Mutating a nanobody against an AraC family regulator

The target is the arabinose operon regulatory protein, an AraC family transcriptional regulator from Paenibacillaceae.

Target sequence: MLMIQRLRIDNEQEWNKENQQTVLNDFYFSLVTYGKCVYWVNDQKIIMDKGGILLIPPGNSFKWKYIPTVFHSKYVVEFNTKQDFTSLPLIMKDSHTHLQAGCFSILHEKMKIIGSQWTEKMPYYEVYASSVFTEVLIHINRELDRGPVTPDKYRYAELMKNYIRENYRSKITKEDLADVIQKSPNYTATLFSSVTGQTISEYVHSIRVKKALYMLEESQFTVAELSEFLGYSDVSYFSRVFKQIIGVSPSDYAHHKLIYL

Starting nanobody, numbered sequentially along the chain: ELQLVESGGGLVQAGGSLTVSCAASGRTISTLELAWSRQAPGKERELVAGIDPGGSTNYADTVKGRFTISRDNAKNTLYLQMNSLKPEDTAMYYCAADDLNSDSSDGFVDYWGQGTQVTVSG

Predicted structure:
């Protein structure tokens, strides 16, 4: 039987000053219903957004930080289990579990029930809340058990973003990123767009343009030098991409920067 | 390093309108999460409005329908249009930005301006 120790609903008005690393005595569960927040589990950074689930077993260290510019809401459940709760493999892992909930609406409705039980404290509310929370964990475990094409979408996206950050000066294709996550190119492209809101090409250009802005602010480089450094073979193409993202050409941006000096 | 400077604050009558601006320098804002927060005397700072790099906006319930956040990446500037102002809107208004991709030991770097005072008289 699961024993819920604490349930809370965190939001942006609870400006979190608790960024100290701590070691968990209980299981820690979080479901983000709105916005974004950031966790570190054993020093691994995890950005959570709507539908994001994080389950951390006892004995792991973690900290979190609210993003002060982003509204958010999440459910947090701290709980223990009886020894030998082996029917749910999700609970028996020593490592944390992070995934994007494919069944978010179902989970969210169940969390609302748990929240109302914990607030109203009707007779048997602890058993009732624990039973509904067990259903939440069942849905998550079923989602994890789906065939080889149901991995954590956000984990794959982070691997791809890391690859892009390290290789943006070279041509990057969906085939390259598909190799990183060991999926088909089409699945990879669809996954990247669904998670980031951008195509792979758009994201690569955004990283290159972000670097170009930094290099122009250092005032050491011509537009032609930036284009070559960033992996563009055509300076005119680079200038169009930069203007599309920034709103002005690289030459105009450099002139605009000087006016502000 | 990103610097944020607010302007446009002042005294306004209840029911009036005001626009506050936040000029960014040192780097561009196009990839940043941007927001306006406010702090009334004796109260904690609260998030008022946010806008992401893609242009999606969100608002505190207390300001929905009255305030509009916008960004102009070409001018490197964030705006807050405040209409139908109430005395309860009296606060120091802060511009803020988050770079979630930073490698800081605290996970990301947030930037804050010094604030601009908005005072709404009844």
């Amino acid at each position: 039987m699961l024993m819920i120790q604490r349930l809370r609903i965190d939001n942006e008005q609870e400006w979190n000053k608790e960024n100290q690393q701590t070691v968990l005595n209980d299981f820690y569960f979080s479901l983000v219903t709105y916005g974004k927040c950031v966790y570190w589990v054993n020093d691994q950074k995890i950005i959570m957004d709507k539908g994001g689930i994080l389950l951390i077993p006892p004995g792991n260290s973690f900290k979190w930080k609210y993003i002060p510019t982003v509204f958010h809401s999440k459910y947090v459940v701290e709980f223990n289990t009886k020894q030998d709760f082996t029917s749910l493999p999700l609970i028996m892992k020593d490592s944390h579990t992070h995934l994007q909930a494919g069944c978010f609406s179902i989970l969210h409705e169940k969390m609302k029930i748990i929240g109302s039980q914990w607030t109203e404290k009707m007779p048997y509310y602890e058993v009732y809340a624990s039973s509904v929370f067990t259903e939440v964990l069942i849905h998550i475990n079923r989602e994890l058990d789906r065939g080889p094409v149901t991995p954590d979408k956000y984990r794959y996206a982070e691997l791809m973003k890391n690859y892009i950050r390290e290789n943006y000066r070279s041509k990057i294709t969906k085939e390259d990123l598909a190799d990183v996550i060991q999926k088909s190119p089409n699945y990879t492209a669809t996954l990247f767009s669904s998670v980031t809101g951008q195509t792979i090409s758009e994201y690569v250009h955004s990283i290159r343009v972000k670097k170009a802005l930094y290099m122009l602010e250092e005032s050491q480089f011509t537009v032609a030098e930036l284009s070559e450094f960033l992996g563009y073979s055509d300076v005119s193409y680079f200038s169009r991409v930069f203007k599309q993202i920034i709103g002005v050409s690289p030459s105009d941006y450099a002139h605009h920067k000087l006016i502000y000096l | 390093e990103l610097q944020l400077v607010e302007s446009g604050g002042g005294l306004v009558q209840a029911g009036g309108s005001l626009t506050v601006s936040c000029a960014a320098s040192g780097r561009t804002i196009s990839t940043l999460e941007l927001a306006w927060s406010r702090q009334a005397p004796g109260k904690e700072r609260e998030l008022v409005a946010g806008i992401d790099p893609g242009g999606s906006t969100n608002y505190a319930d207390t300001v929905k329908g009255r305030f509009t956040i916008s960004r102009d990446n070409a001018k490197n500037t964030l705006y807050l249009q405040m209409n139908s102002l109430k005395p309860e809107d009296t606060a120091m208004y802060y511009c803020a930005a988050d770079d979630l991709n930073s490698d800081s030991s605290d996970g990301f770097v947030d930037y804050w301006g010094q604030g601009t005072q908005v005072t709404v008289s009844g």

All structures and outcomes described here are computed predictions, and none has been checked by experiment.

1. R27K/L100N changes the starting binder's R27, which has no lasting target contact, and L100 in CDR3, which rests against target I67 and forms a backbone hydrogen bond to target K45. If these mutations are applied, binding is predicted to fall sharply. No reliable binding pose emerges. A polar asparagine probably suits the hydrophobic I67 poorly, though R27K may contribute. The starting design remains the current lead.

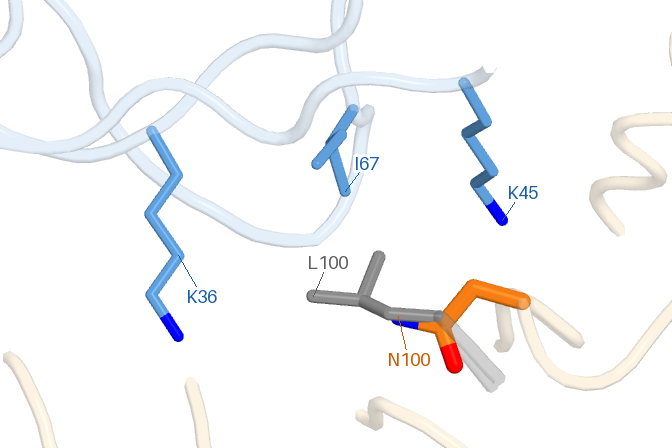
L100N beside target K36, K45 and I67, with the old side chain gray, the new one orange and target residues blue. Only one of the repeated predictions is pictured each time, with dashes for its possible hydrogen bonds; the text counts only contacts that most of the models share.

2. E33D/G107P shortens E33 in CDR1, which forms a salt bridge with target K36 and touches target V70, and replaces G107 in CDR3, whose backbone hydrogen-bonds to target K45. There is reason to expect weaker binding. The pose is uncertain, but aspartate may be too short to reach K36 well. Its effect cannot be separated from the proline's.

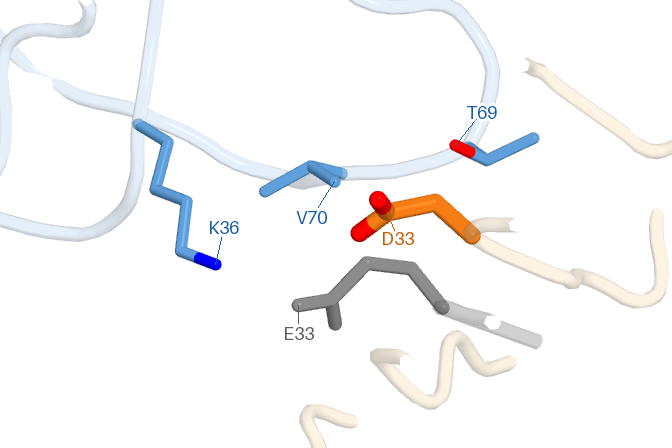
E33D with target K36, T69 and V70.

3. E33I/G50L removes the charge paired with target K36 and enlarges G50 in CDR2, which grazes target T69 and F71. For this variant, predicted binding strength shrinks greatly. The binder cannot be placed reliably. Losing the salt bridge, crowding the interface with leucine, or both could be responsible.

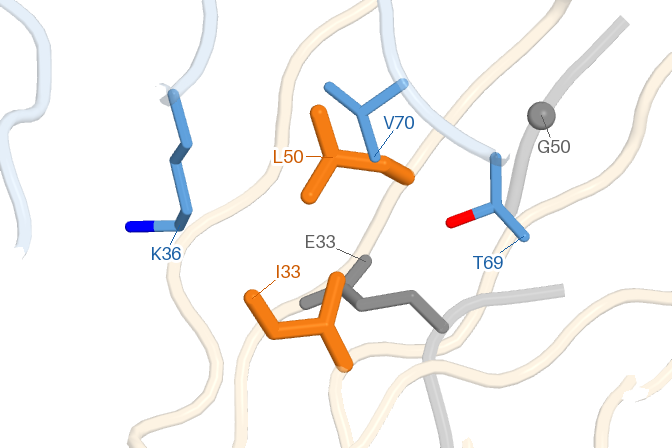
E33I/G50L with target K36, T69 and V70.

4. S56R/T57P changes two CDR2 residues that make no consistent contact with the target. Predicted affinity after these mutations is improved, and the variant becomes the current lead. Neither new residue engages the target steadily, and binder N58 loses its hydrogen bond to target Y34, so the contacts do not explain the gain. Proline may stiffen the loop in a useful shape.

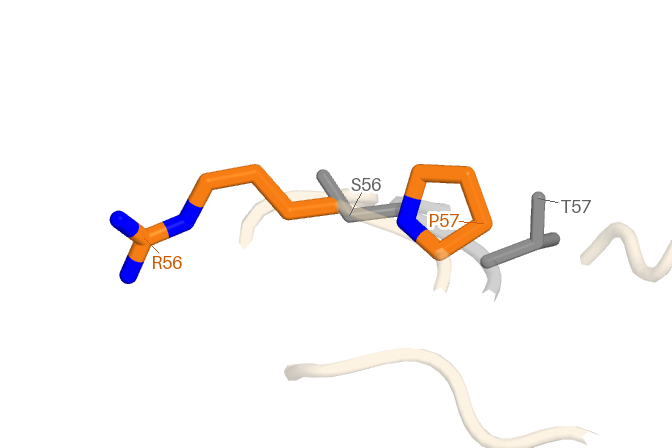
S56R/T57P, with no target residue close enough to draw.

5. N58Y/G107P replaces N58 in CDR2, which lies against target Y34 and F71, and G107, a backbone partner of target K45. If both are introduced, binding is expected to go down. Y58 adds contact with target G35, while P107 trades the K45 bond for packing on target W40. The pose shifts, binder D98 and F108 leave target P68, and D98 loses its bond to the backbone of target T69. These losses may outweigh the new packing.

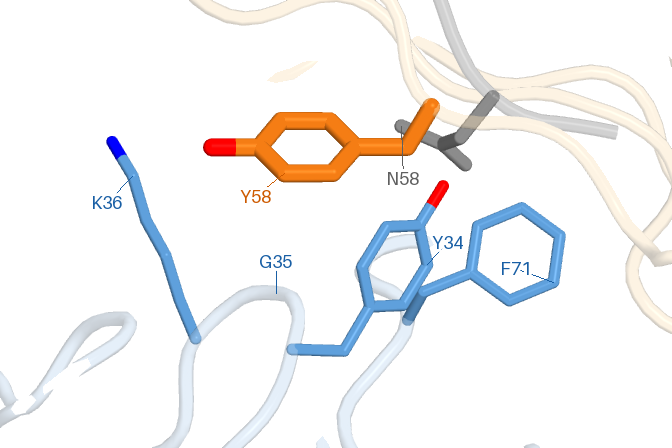
N58Y with target Y34, G35, K36 and F71.

6. D106Y/G107V alters D106 in CDR3, which only brushes target W40 and K65, and G107, with its bond to target K45. The pair can be expected to weaken binding. Y106 hydrogen-bonds to target Q21 and D43 and leans on target K63, but V107 loses the K45 bond. New hydrogen bonds often gain little because they replace bonds to water, which may apply here.

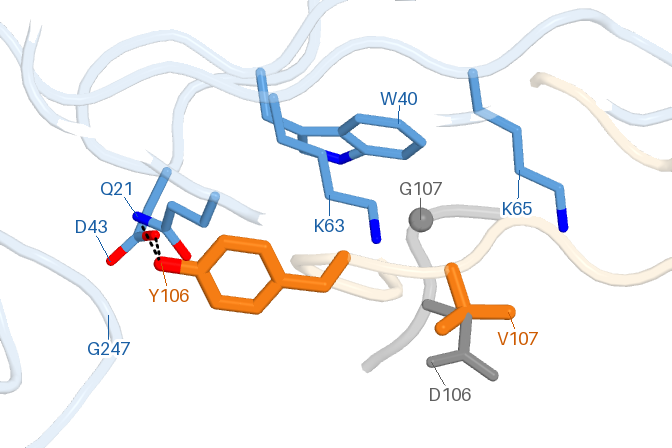
D106Y/G107V near target Q21, W40, D43, K63 and K65, with the old binder overlaid on the new pose.

7. A35T/L100W enlarges A35 in CDR1, which sits against target T69, and L100, which meets target I67 and K45. Modelled binding strength drops steeply for this variant, and no dependable pose is found. Either the branched threonine or the bulky tryptophan may need more room than the site offers.

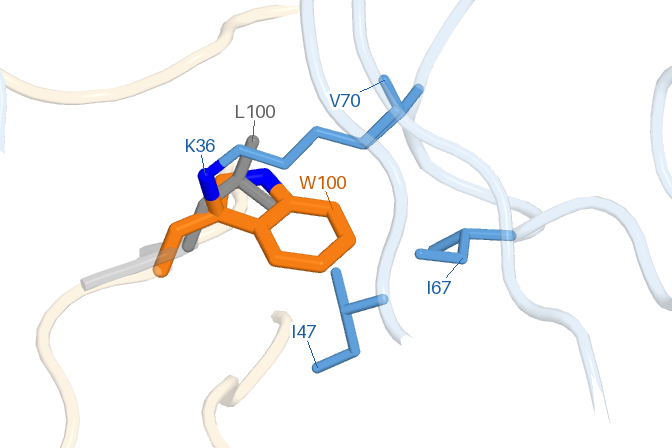
L100W near target K36, I47, I67 and V70, with the old binder overlaid on the new pose.

8. L100Y/D110M changes L100, again at target I67 and K45, and D110 in CDR3, which touches target P68. Computed affinity afterward is reduced. Y100 contacts target K36 and I67 but loses the K45 bond, while M110 covers target P68 and T69. The binder shifts and its D98 leaves target I67 and P68, suggesting that the larger side chains gain contacts at their neighbors' expense.

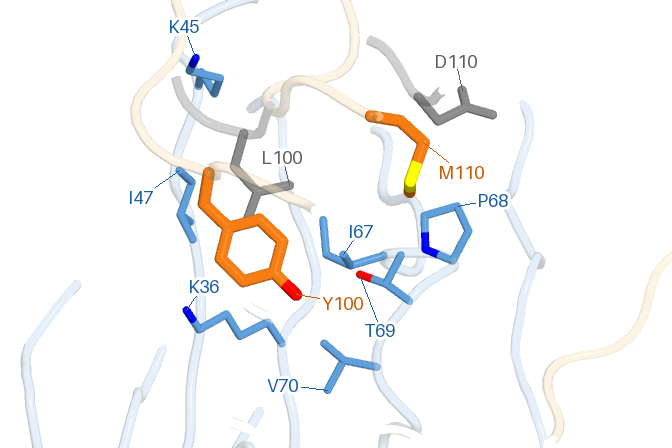
L100Y/D110M with target K36, K45, I67, P68 and T69.

9. E33S/Y59L replaces E33, the partner of target K36 and V70, and Y59 in CDR2, which skims target F71. If these changes are made, binding is predicted to decline. L59 still skims F71, whereas S33 has no lasting target contact. The lost salt bridge and packing are the likelier cause, and a restored bond from binder N58 to target Y34 apparently does not compensate.

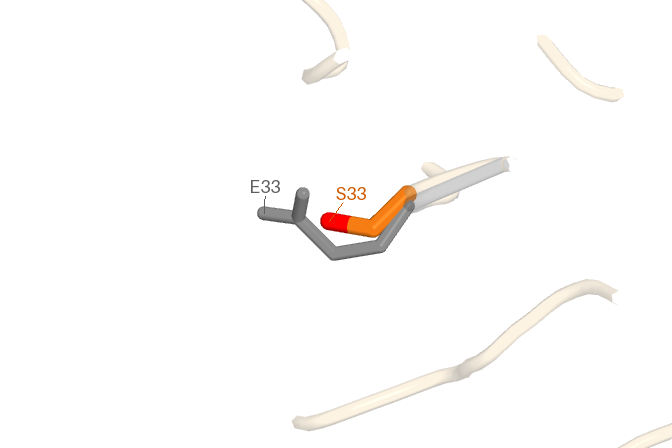
E33S, with the old binder overlaid on the new pose and no target residue close enough to draw.

10. Y59F/L100F/D106R/F108L changes the lightly engaged Y59 and D106, L100 at target I67 and K45, and F108 in CDR3, which spreads across target V38, W40, K65, I67 and P68. There is reason to expect weaker binding. F100 adds target K36 and I47, and F59 and R106 stay marginal, but L108 retains only K65. Binder D98 also loses its hydrogen bonds to target T69. Leucine probably cannot cover the surface that the ring at 108 does.

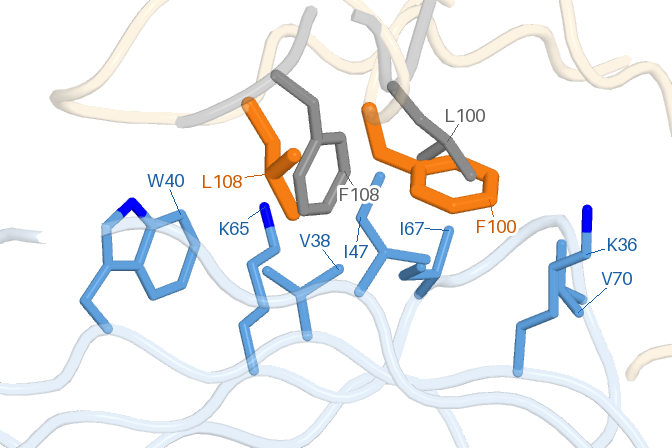
L100F/F108L with target K36, V38, W40, I47, K65 and I67.

11. G54D/N58Y/D98T/D110V changes G54, free of the target in CDR2, N58 at target Y34 and F71, and two CDR3 aspartates. D98 lies along target I67, P68 and T69 and hydrogen-bonds to T69, while D110 touches P68. Predicted affinity is improved, making this the current lead. In a shifted pose, T98 still bonds to T69 and meets target V70, V110 rests on T69, Y58 adds target G35, and D54 stays free. Binder Y59 gains a backbone bond to target Y34, and binder D106 a salt bridge with target K65. Burying less charge near T69 may help, though no mutation can be credited alone.

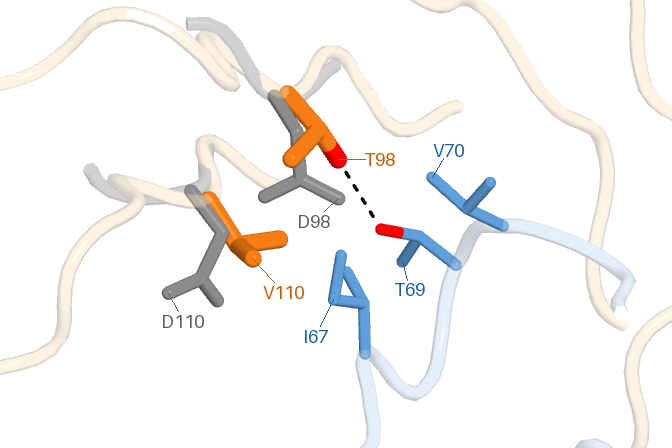
D98T/D110V near target I67, T69 and V70, with the old binder overlaid on the new pose.

12. Y59T/L100Y/S102T/D103S replaces Y59, whose backbone bonds to target Y34, L100 and S102, whose backbones bond to target K45, and the unengaged D103. For this variant, predicted binding strength shrinks greatly. Y100 and T102 keep their K45 bonds and S103 stays free, but T59 loses the Y34 bond. As the pose moves, binder Y58 and E33 stop packing against target G35 and K36, respectively, so poorer seating along that stretch is a plausible cause.

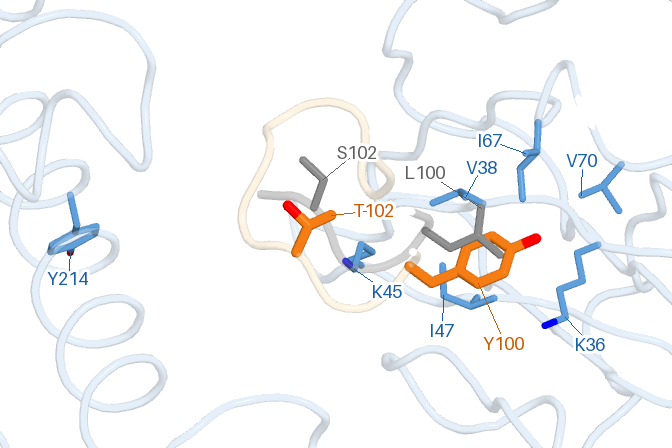
L100Y/S102T with target K36, V38, K45, I47 and I67.

13. T98V/G107P changes T98, which bonds to target T69 and touches target V70, and G107, which bonds to target K45. If this pair is applied, binding is predicted to go up, and the variant becomes the current lead. Both bonds disappear and the pose shifts. V98 settles on target I67, P107 grazes target K65, and binder F108 gains target V38, W40 and K45. Better hydrophobic packing probably repays the lost bonds. G107P also appears in two unfavorable variants, so its value may depend on the surrounding sequence.

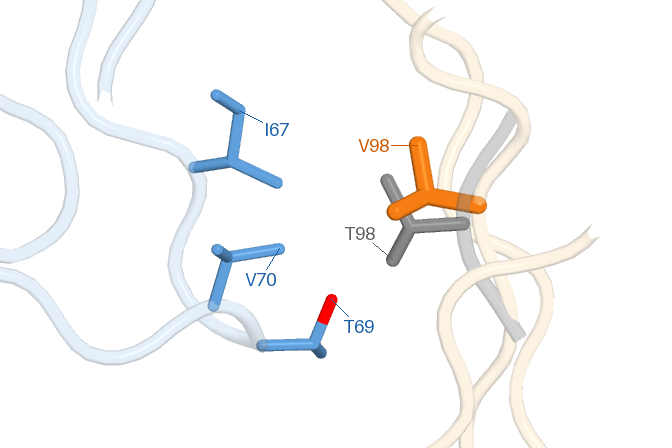
T98V near target I67, T69 and V70, with the old binder overlaid on the new pose.

14. Y58V/S105Y shrinks Y58, which covers target Y34, G35 and F71, and enlarges S105 in CDR3, which just reaches target K63. Binding can be expected to become much weaker. Y105 packs and hydrogen-bonds with target W40 and D43, but V58 loses G35. The binder moves, its E33 and D52 stop packing against target K36, and the D52 salt bridge breaks. The hold around K36 seems to matter more than the added contacts.

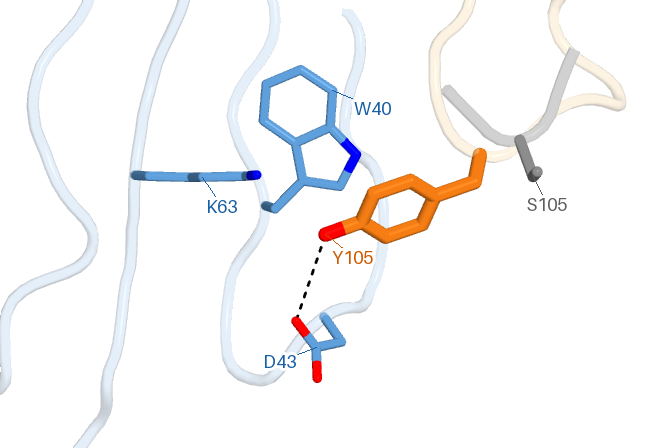
S105Y near target W40, D43 and K63, with the old binder overlaid on the new pose.

15. D54E/V98M lengthens D54, which has no stable contact, and V98, which rests on target I67. Computed binding strength decreases for this variant. E54 brushes target K36 and M98 adds target T69, while binder F108 loses target K45. Methionine may disturb CDR3 packing, but such small contact changes leave the reason unclear.

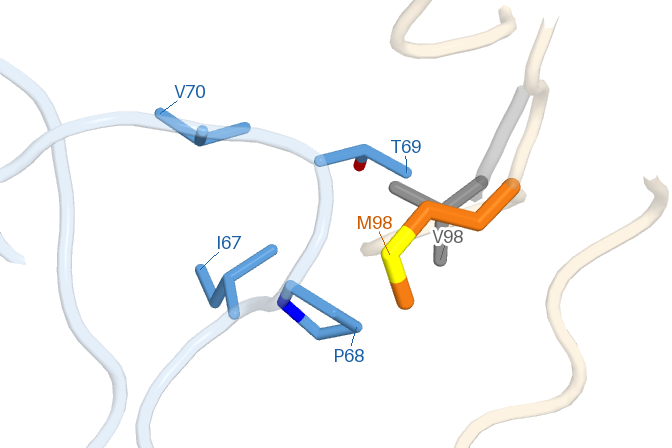
V98M with target I67, P68, T69 and V70.

16. V98Q/L100D replaces V98, on target I67, and L100, which now lies against target K36 and I47 while bonding to target K45. Predicted affinity afterward is greatly reduced. No trustworthy pose results. A polar and a charged side chain are probably costly to bury against the target's isoleucines, even with K36 nearby.

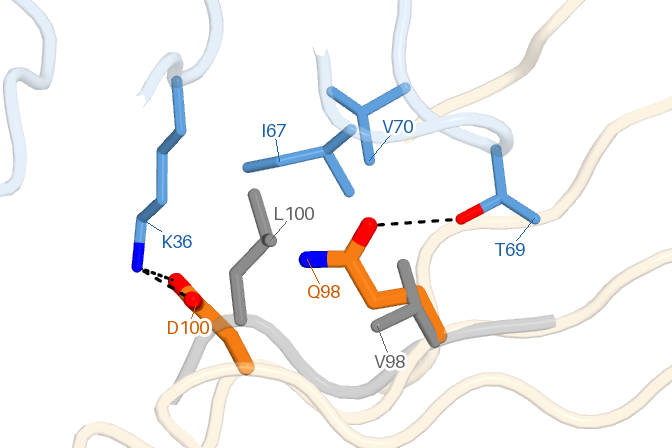
V98Q/L100D near target K36, I67, T69 and V70, with the old binder overlaid on the new pose.

The best design is variant 13, which carries G54D/S56R/T57P/N58Y/D98V/G107P/D110V relative to the start. It is predicted to bind far better than the starting nanobody, with moderate confidence in the modelled interface.

Final sequence: ELQLVESGGGLVQAGGSLTVSCAASGRTISTLELAWSRQAPGKERELVAGIDPDGRPYYADTVKGRFTISRDNAKNTLYLQMNSLKPEDTAMYYCAAVDLNSDSSDPFVVYWGQGTQVTVSG

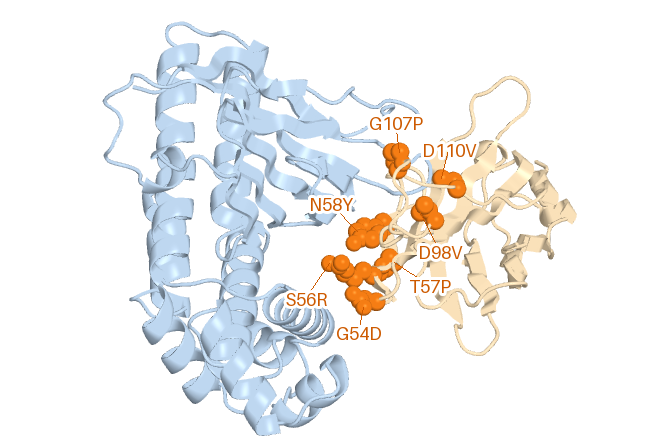
The final complex, with the target pale blue, the binder pale orange and side chains that differ from the start as orange spheres.

Against this target, the predictions favor a hydrophobic CDR3 face of moderate bulk. Binder V98 and V110 cover target I67, P68 and T69, L100 meets target K36 and I47, and the aromatic F108 spans target V38, W40, K45 and I67. Backbone hydrogen bonds tie binder L100 and S102 to target K45, and binder Y59 to target Y34. The predictions also favor an aromatic residue at binder position 58, over target Y34, G35 and F71, and the acidic binder residues E33 and D52 paired with target K36.

They disfavor every tested variant that replaces binder E33, Y59, L100 or F108, or enlarges the small A35 or G50, although each of these changes comes with others. They also argue against adding tyrosine at binder position 105 or 106 when established contacts with target K36 or K45 are lost in exchange.